# Fitting a helical minibinder to an HxlR-type protein

The surface covered by the binder was mostly hydrophobic, with aromatic side chains at either end and a few charges along its rim. It belonged to a bacterial HTH hxlR-type domain-containing protein, and the binder was a 78-residue miniprotein. All structures and outcomes here were computed, and none was measured in an experiment.

Target sequence: MKDFFFVCPVETTLNLIGNKWKFLIIRDLLQGTKRFGELKKSIGASKNQSISQNVLTQNLRELEEAKLITRKVYAEVPPRVEYSLTPLGFTLQSVLTSLESWGRSYQNL

Starting binder: SDDDEDDEDVVELLDSEEDREELRRLLSVTRRQVRRALAEGDEDAAMEVGLASGIMMLIEFDITARQAMRALRRIMAS

Computed backbone of the complex, before any changes:
């Protein structure tokens, strides 16, 4: 009984999300494909904090390595780079829905 | 101290007493709801509570996934 909670699903999901910045990136990409500057702006506005370019870059790399997002480079002049959720990344939409529901219940306690 | 103590309460990582009180409340509610769900045999509900609480720790308190899991394991051990 004691180890059920930590066996796989909760730890796996928390490790995939990893931190506040990765969660906010995933949340914003659920709304659609975004460029680096768009993510930097939307994340900063939502928390009254600015994410540095280095922190955003590193978190995007880690999410790409985890196969939660893809990075696409369009051969334009100048080149355009876009970030999108993968199908695996999109499965986290239900996690966000559950979080909203639980958070609402928690606030009524 | 922040990083090196295995038994350190995650609450002690926070800078303000207001944040520490808020996290204590979150952990207390989490413990009660997880234990109730498990007593009812509702493993899915227990996992949902743990996951939601863990994500709130990341978002509201800027706690890493490793730190959040440590806190959740302590709840289960108590």
């Amino acid at each position: 009984m004691k180890d059920f909670f930590f066996v796989c699903p909760v730890e796996t999901t928390l490790n995939l999300i990893g931190n506040k910045w990765k969660f906010l990136i995933i949340r914003d990409l659920l709304q659609g494909t975004k460029r680096f500057g768009e993510l930097k702006k939307s994340i900063g506005a939502s928390k009254n904090q600015s994410i540095s370019q280095n922190v955003l870059t590193q978190n995007l790399r880690e999410l790409e390595e985890a196969k939660l997002i893809t990075r696409k480079v369009y051969a334009e002049v100048p080149p355009r780079v876009e970030y999108s959720l993968t199908p695996l990344g999109f499965t986290l939409q239900s996690v966000l829905t559950s979080l909203e529901s639980w958070g609402r219940s928690y606030q009524n306690l | 101290s922040d990083d090196d103590e295995d038994d350190e309460d995650v609450v002690e990582l926070l800078d303000s007493e207001e944040d520490r009180e808020e996290l204590r409340r979150l952990l207390s509610v989490t413990r009660r709801q997880v234990r109730r769900a498990l007593a009812e045999g509702d493993e899915d509900a227990a996992m949902e509570v743990g996951l939601a609480s863990g994500i709130m720790m990341l978002i509201e308190f800027d706690i890493t996934a490793r730190q959040a899991m440590r806190a959740l394991r302590r709840i289960m051990a108590s």

The binder's helix 2 lay against target W102 and Y106. Helix 3 ran from target F4 across V10, L99 and F23, and helix 4 covered target F6, E11 and L14. Each round altered the current lead, initially the starting design. Changed residues always belong to the binder, and their contact partners to the target.

## The edges and middle of the interface

The first round combined E43R, I59V and M76A. In helix 3, E43 had rested on target F4 and I59 on F23, while M76 in helix 4 touched F5 and F6. Predicted binding was essentially unchanged, and the starting design stayed. R43 found no lasting partner, but V59 still reached F23 and A76 still reached F6, suggesting that smaller side chains sufficed there.

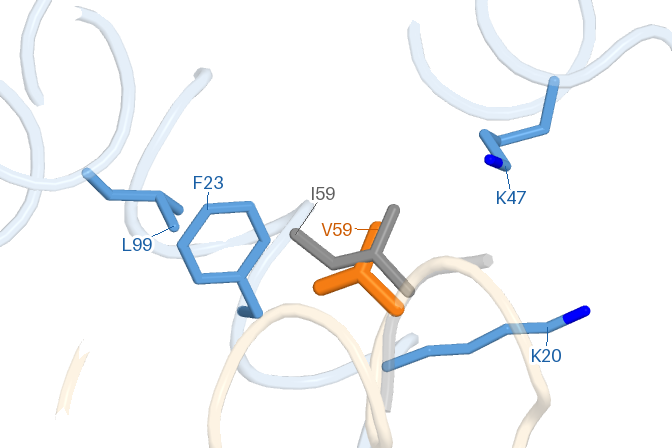
I59V near target F23 and K47, with the old side chain gray, the new one orange and target residues blue. Throughout, dashed lines are the polar contacts of just the one model drawn; the description keeps to bonds found in a majority of the models.

Next came L26N, L51V, D62S and L72E. L26 had lain against target W102 and Y106, L51 against T13, L14 and V95, and loop residue D62 against K20. L72 only grazed F5, V10 and L14. Predicted binding was far weaker, and the changes were dropped. No reliable complex emerged, so the cause is uncertain, though two leucines facing hydrophobic surface had become polar.

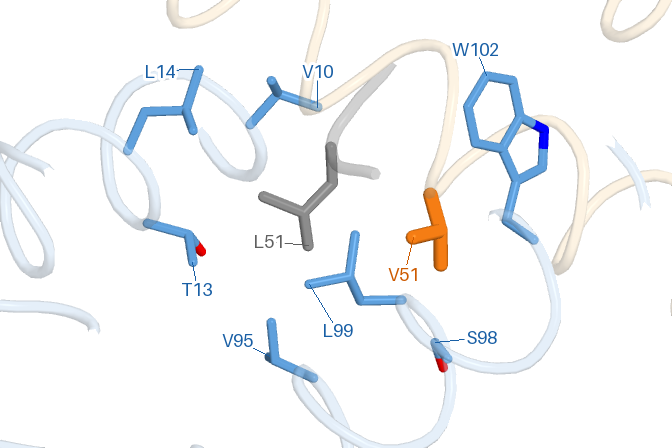
L51V, laid onto the earlier design's pose, near target T13, L14 and V95.

Round three altered helix 2 with R25L, L26F and V34F. R25 had hydrogen-bonded to target Y106 and the L109 backbone, L26's backbone had bonded to Y106, and V34 had touched F5. The modelled interface deteriorated, so the lead stood. L25 lost hold of the target, F26 kept W102 and Y106 without the backbone bond, and F34 met F4 and F6. The missing hydrogen bonds may have outweighed the added aromatic surface.

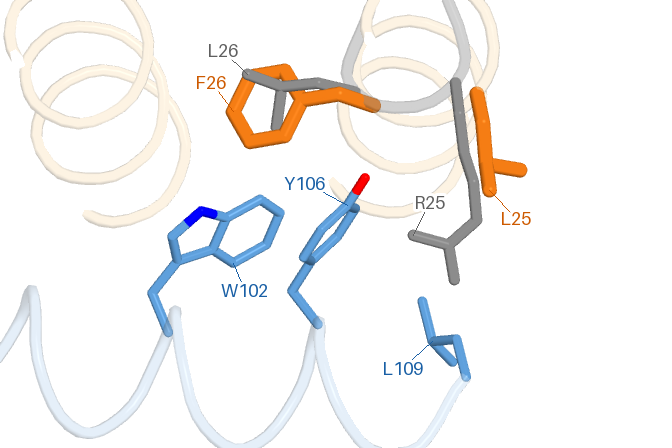
L26F and R25L beside target W102, Y106 and L109.

L26N returned in round four with L38F, G50W and L72Y. Besides L26's hold on the target's aromatic pair, L38 had touched F4, while G50 and L72 had only brushed the region around F5. Predicted binding fell sharply, and none was kept. The binder could not be placed with confidence. Losing L26 again, or crowding in three large rings, could each account for that.

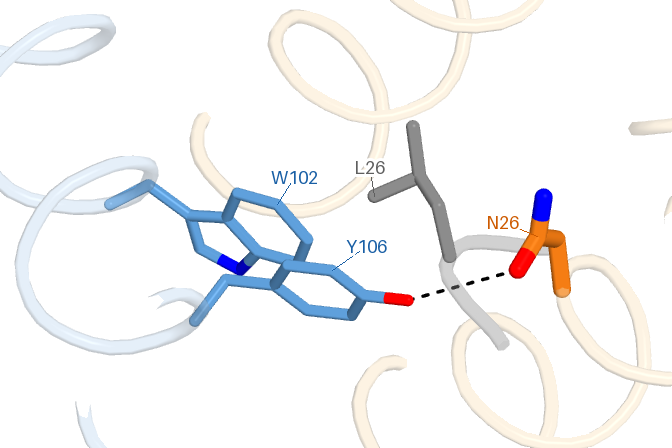
L26N beside target W102 and Y106.

Round five tried A46S, A68L and L72Y, all at marginal contacts: A46 with target F5, A68 with L14, and L72 with F5, V10 and L14. The modelled interface deteriorated greatly, and the set was discarded. No dependable pose remained. These residues may support the binder's own helix packing, where extra bulk or polarity would be costly.

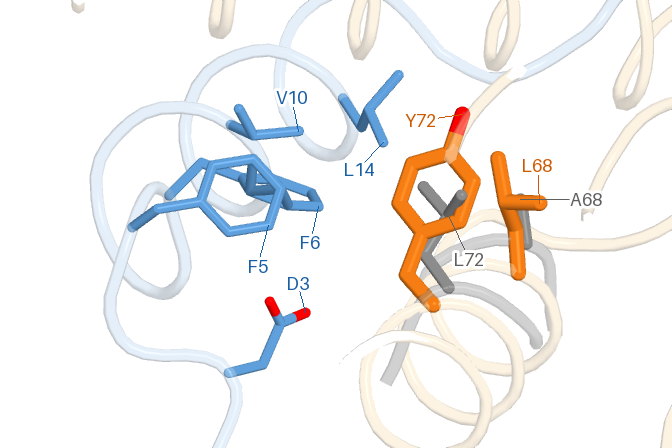
L72Y and A68L near target F5, F6, V10 and L14.

## Helix 3 and its neighbors

Round six joined M47Q and G50L to I59V and M76A from the first round. M47 had covered target F4, P9 and V10, while G50 offered no side chain. Predicted binding grew stronger, and this became the current lead. Q47 hydrogen-bonded to the F6 backbone, and both it and L50 nestled against F6 and V10. V59 added a backbone bond to target K47. Since the repeated pair had brought no gain in their earlier company, the likelier contributors were the new polar anchor and a leucine filling empty space.

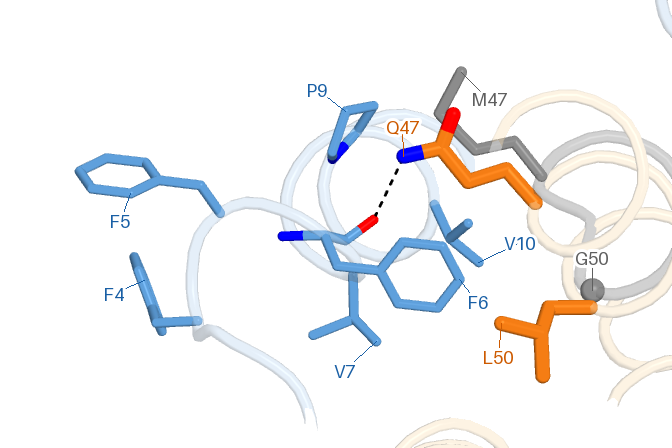
M47Q and G50L beside target F6 and V10.

D9P, E21R and A52P followed. Binder D9 in helix 1 and E21 in helix 2 had no regular target partner, and A52 touched W102. The modelled interface improved, and all three were carried forward. P52 met both L99 and W102, while the other two stayed out of contact. Proline often strains a helix, but its compact nonpolar ring may have suited this spot. The distant changes could also have helped.

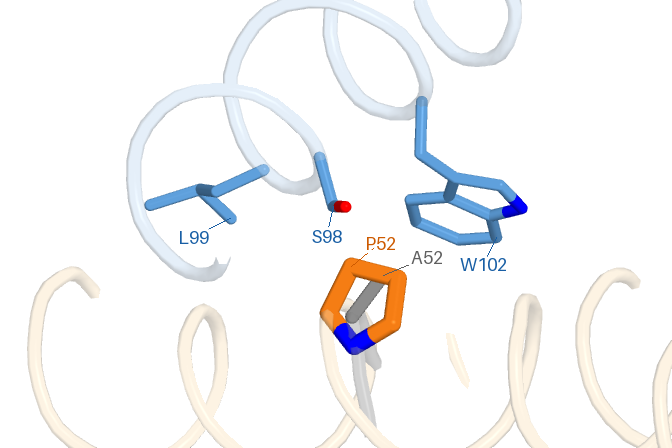
A52P beside target S98, L99 and W102.

Round eight brought T30A, S53V and I63L. T30 and S53 had just skimmed target W102, and I63 sat in a loop without a steady partner. Predicted binding strengthened, making this the current lead. V53 now pressed against W102, while A30 and L63 made no persistent contact. Exchanging a hydroxyl for a nonpolar branch beside the indole ring is a plausible reason, though it was not tested alone.

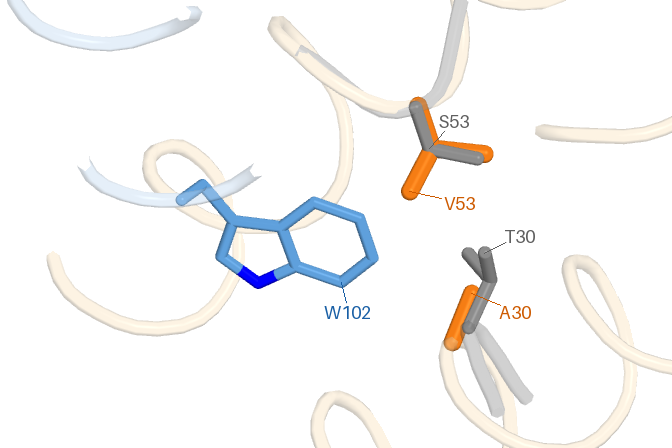
S53V and T30A near target W102.

Round nine made E43A, L51Q, L58E and A76I. Positions 43 and 76 had flanked target F6. L51 had covered V10, T13 and V95, and L58 had covered L14, I17 and N19. Predicted binding was much weaker, and the lead was retained. The model gave no trustworthy arrangement, perhaps because an amide and a charge had replaced leucines on a largely greasy surface.

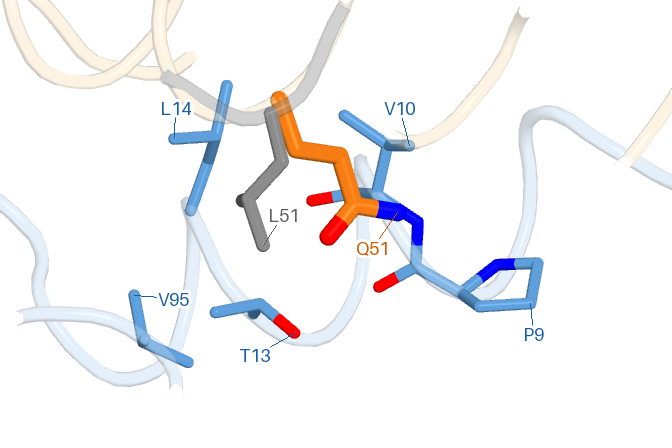
L51Q, laid onto the earlier design's pose, near target V10, T13 and V95.

Then came V29S, E43P, I55F and L58M. V29 had touched target Y106 and L109, and E43 had touched F6. I55 had sat among I17, F23, V95 and L99, with L58 alongside. The modelled interface deteriorated markedly, and the changes were set aside. S29 and P43 lost their partners, F55 gave up I17 and V95 while gaining G18, and M58 also left I17. The original aliphatic shapes probably fitted this hollow better.

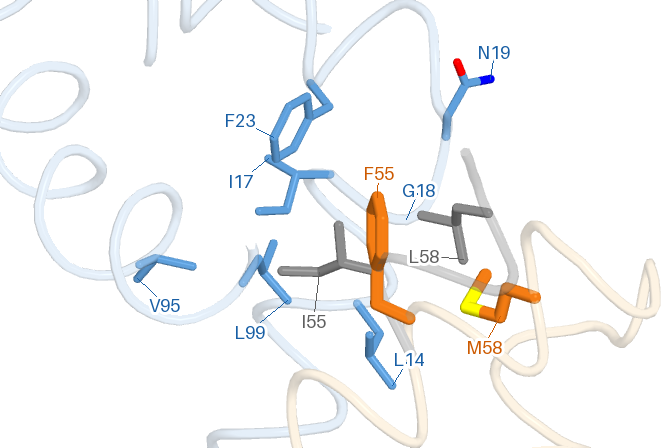
I55F and L58M near target L14, I17, F23 and L99.

## The flanking helices and the aromatic patches

Round eleven combined V49I, D62E, A65S and M69E. V49 had touched target W102, and D62 had formed a salt bridge with K20. In helix 4, A65 had rested on L14, and M69 on V10, E11 and L14. Predicted binding dropped steeply, so nothing was adopted. With the pose unresolved, one suspect is E69, which would bring a negative charge close to target E11.

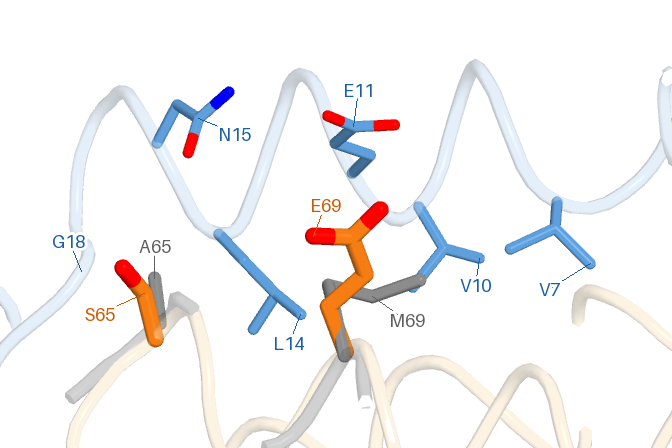
M69E and A65S near target V10, E11 and L14.

Round twelve introduced R21K and P52D and reverted two positions with Q47M and A76M. R21 had no steady partner, P52 lay on target L99 and W102, and Q47 and A76 met F6. The modelled interface became far poorer, leaving the lead in place. M47 lost the F6 backbone bond and the V10 contact, while M76 still touched F6. D52 hydrogen-bonded to S98 and the L99 backbone, but that probably did not repay burying a charge.

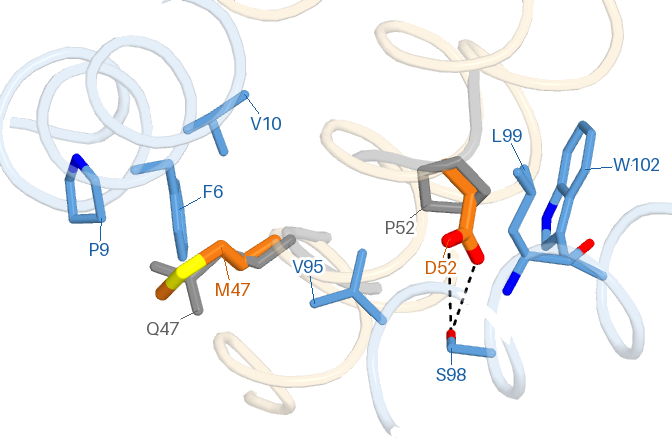
P52D and Q47M with target F6, V10, S98, L99 and W102.

V29Y, Q33I and V49M came next. V29 had touched target Y106 and L109, Q33 had hydrogen-bonded to W102, and V49 had leaned on that ring. Predicted binding weakened, and the set was not kept. Y29 extended to W102, but I33 and M49 scarcely reached it. The tyrosine apparently could not offset the lost bond and looser packing.

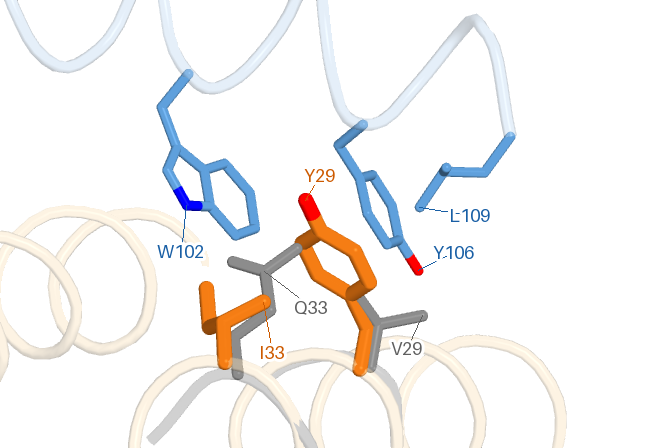
V29Y and Q33I beside target W102, Y106 and L109.

Round fourteen tested Q33E, L58I and A68L. Q33 had both bonded to and lain against target W102, L58 had covered L14, I17 and N19, and A68 had grazed L14. The modelled interface deteriorated, and the lead held. E33 kept only the hydrogen bond, I58 shifted to N19 and K20, and L68 gained nothing. Binder M69 also slipped off V10 and L14, so poorer coverage of that hydrophobic stretch may explain the decline.

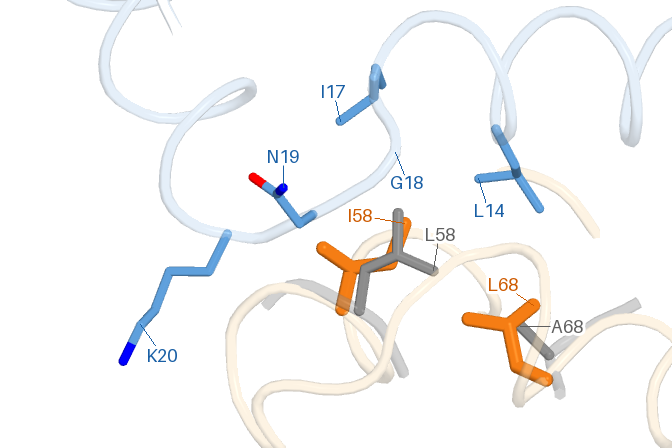
L58I and A68L near target L14, I17, N19 and K20.

Round fifteen made L26F, Q33M, L38V and A65F. L26 and Q33 had held the target's W102 and Y106 patch, L38 had touched F6, and A65 had touched L14. Predicted binding was substantially weaker, and these too were left behind. F65 spread onto E11 and N15, and V38 kept F6. However, F26 and M33 lacked their predecessors' hydrogen bonds, and the binder lost target L109. Again, added bulk seemed a poor substitute for polar anchors.

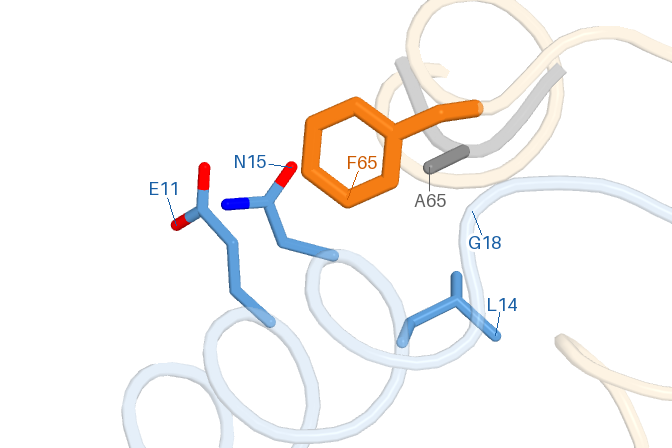
A65F beside target E11, L14 and N15.

Round sixteen tried R25I, V29W and M69Y. R25 and V29 had held target Y106 and L109, and M69 had spanned V10, E11 and L14. The modelled interface deteriorated severely, and the lead was unchanged. No convincing pose was found, possibly because R25's hydrogen bonds were gone and two rigid rings needed room.

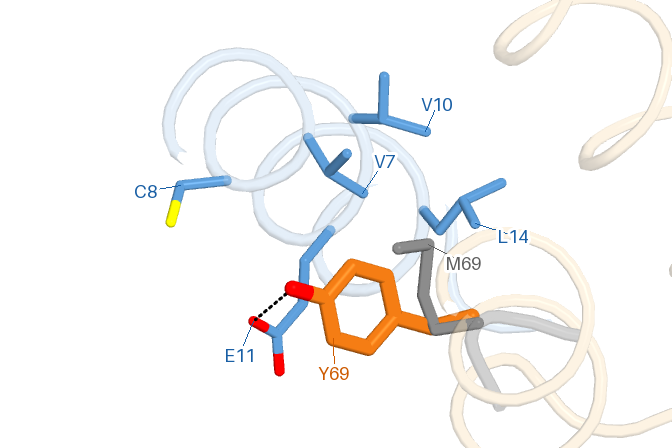
M69Y near target V10, E11 and L14.

## What this target wants from a binder

The best design was the one from round eight, with far stronger predicted binding than the start and a confidently modelled interface. It carried D9P, E21R, T30A, M47Q, G50L, A52P, S53V, I59V, I63L and M76A.

Final binder: SDDDEDDEPVVELLDSEEDRRELRRLLSVARRQVRRALAEGDEDAAQEVLLPVGIMMLVEFDLTARQAMRALRRIAAS

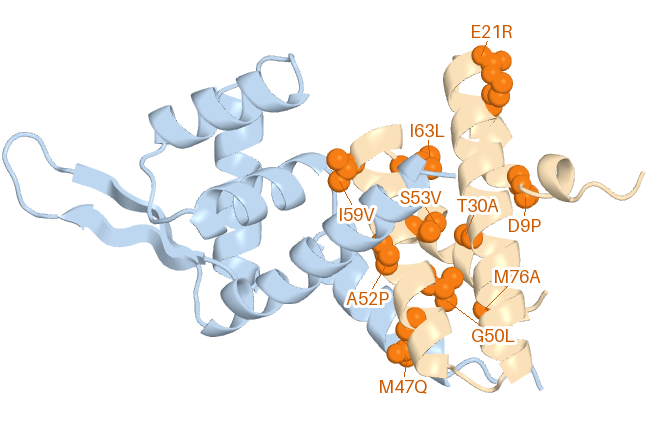
The final complex, with the target pale blue, the binder pale orange and side chains that differ from the start as orange spheres.

The predictions favored an aliphatic face on helix 3: binder L50 against target F6 and V10, L51 against V10 and V95, I55 among I17, F23 and L99, and L58 against L14 and I17. Around target W102 and Y106, they favored modest nonpolar side chains, namely binder L26, V29, V49, P52 and V53, together with M56. On helix 4, the favored design kept small A65 and flexible M69 over target L14.

Polar groups were favored where they had a definite partner: binder R25 with target Y106 and the L109 backbone, Q33 with W102, Q47 with the F6 backbone, D62 with K20, and R73 with E11.

Because changes always came in groups, the cautions are inferences. The predictions argued against charges on the hydrophobic face, against trading hydrogen-bonding residues for greasy ones, and against large aromatic rings where smaller side chains already fitted.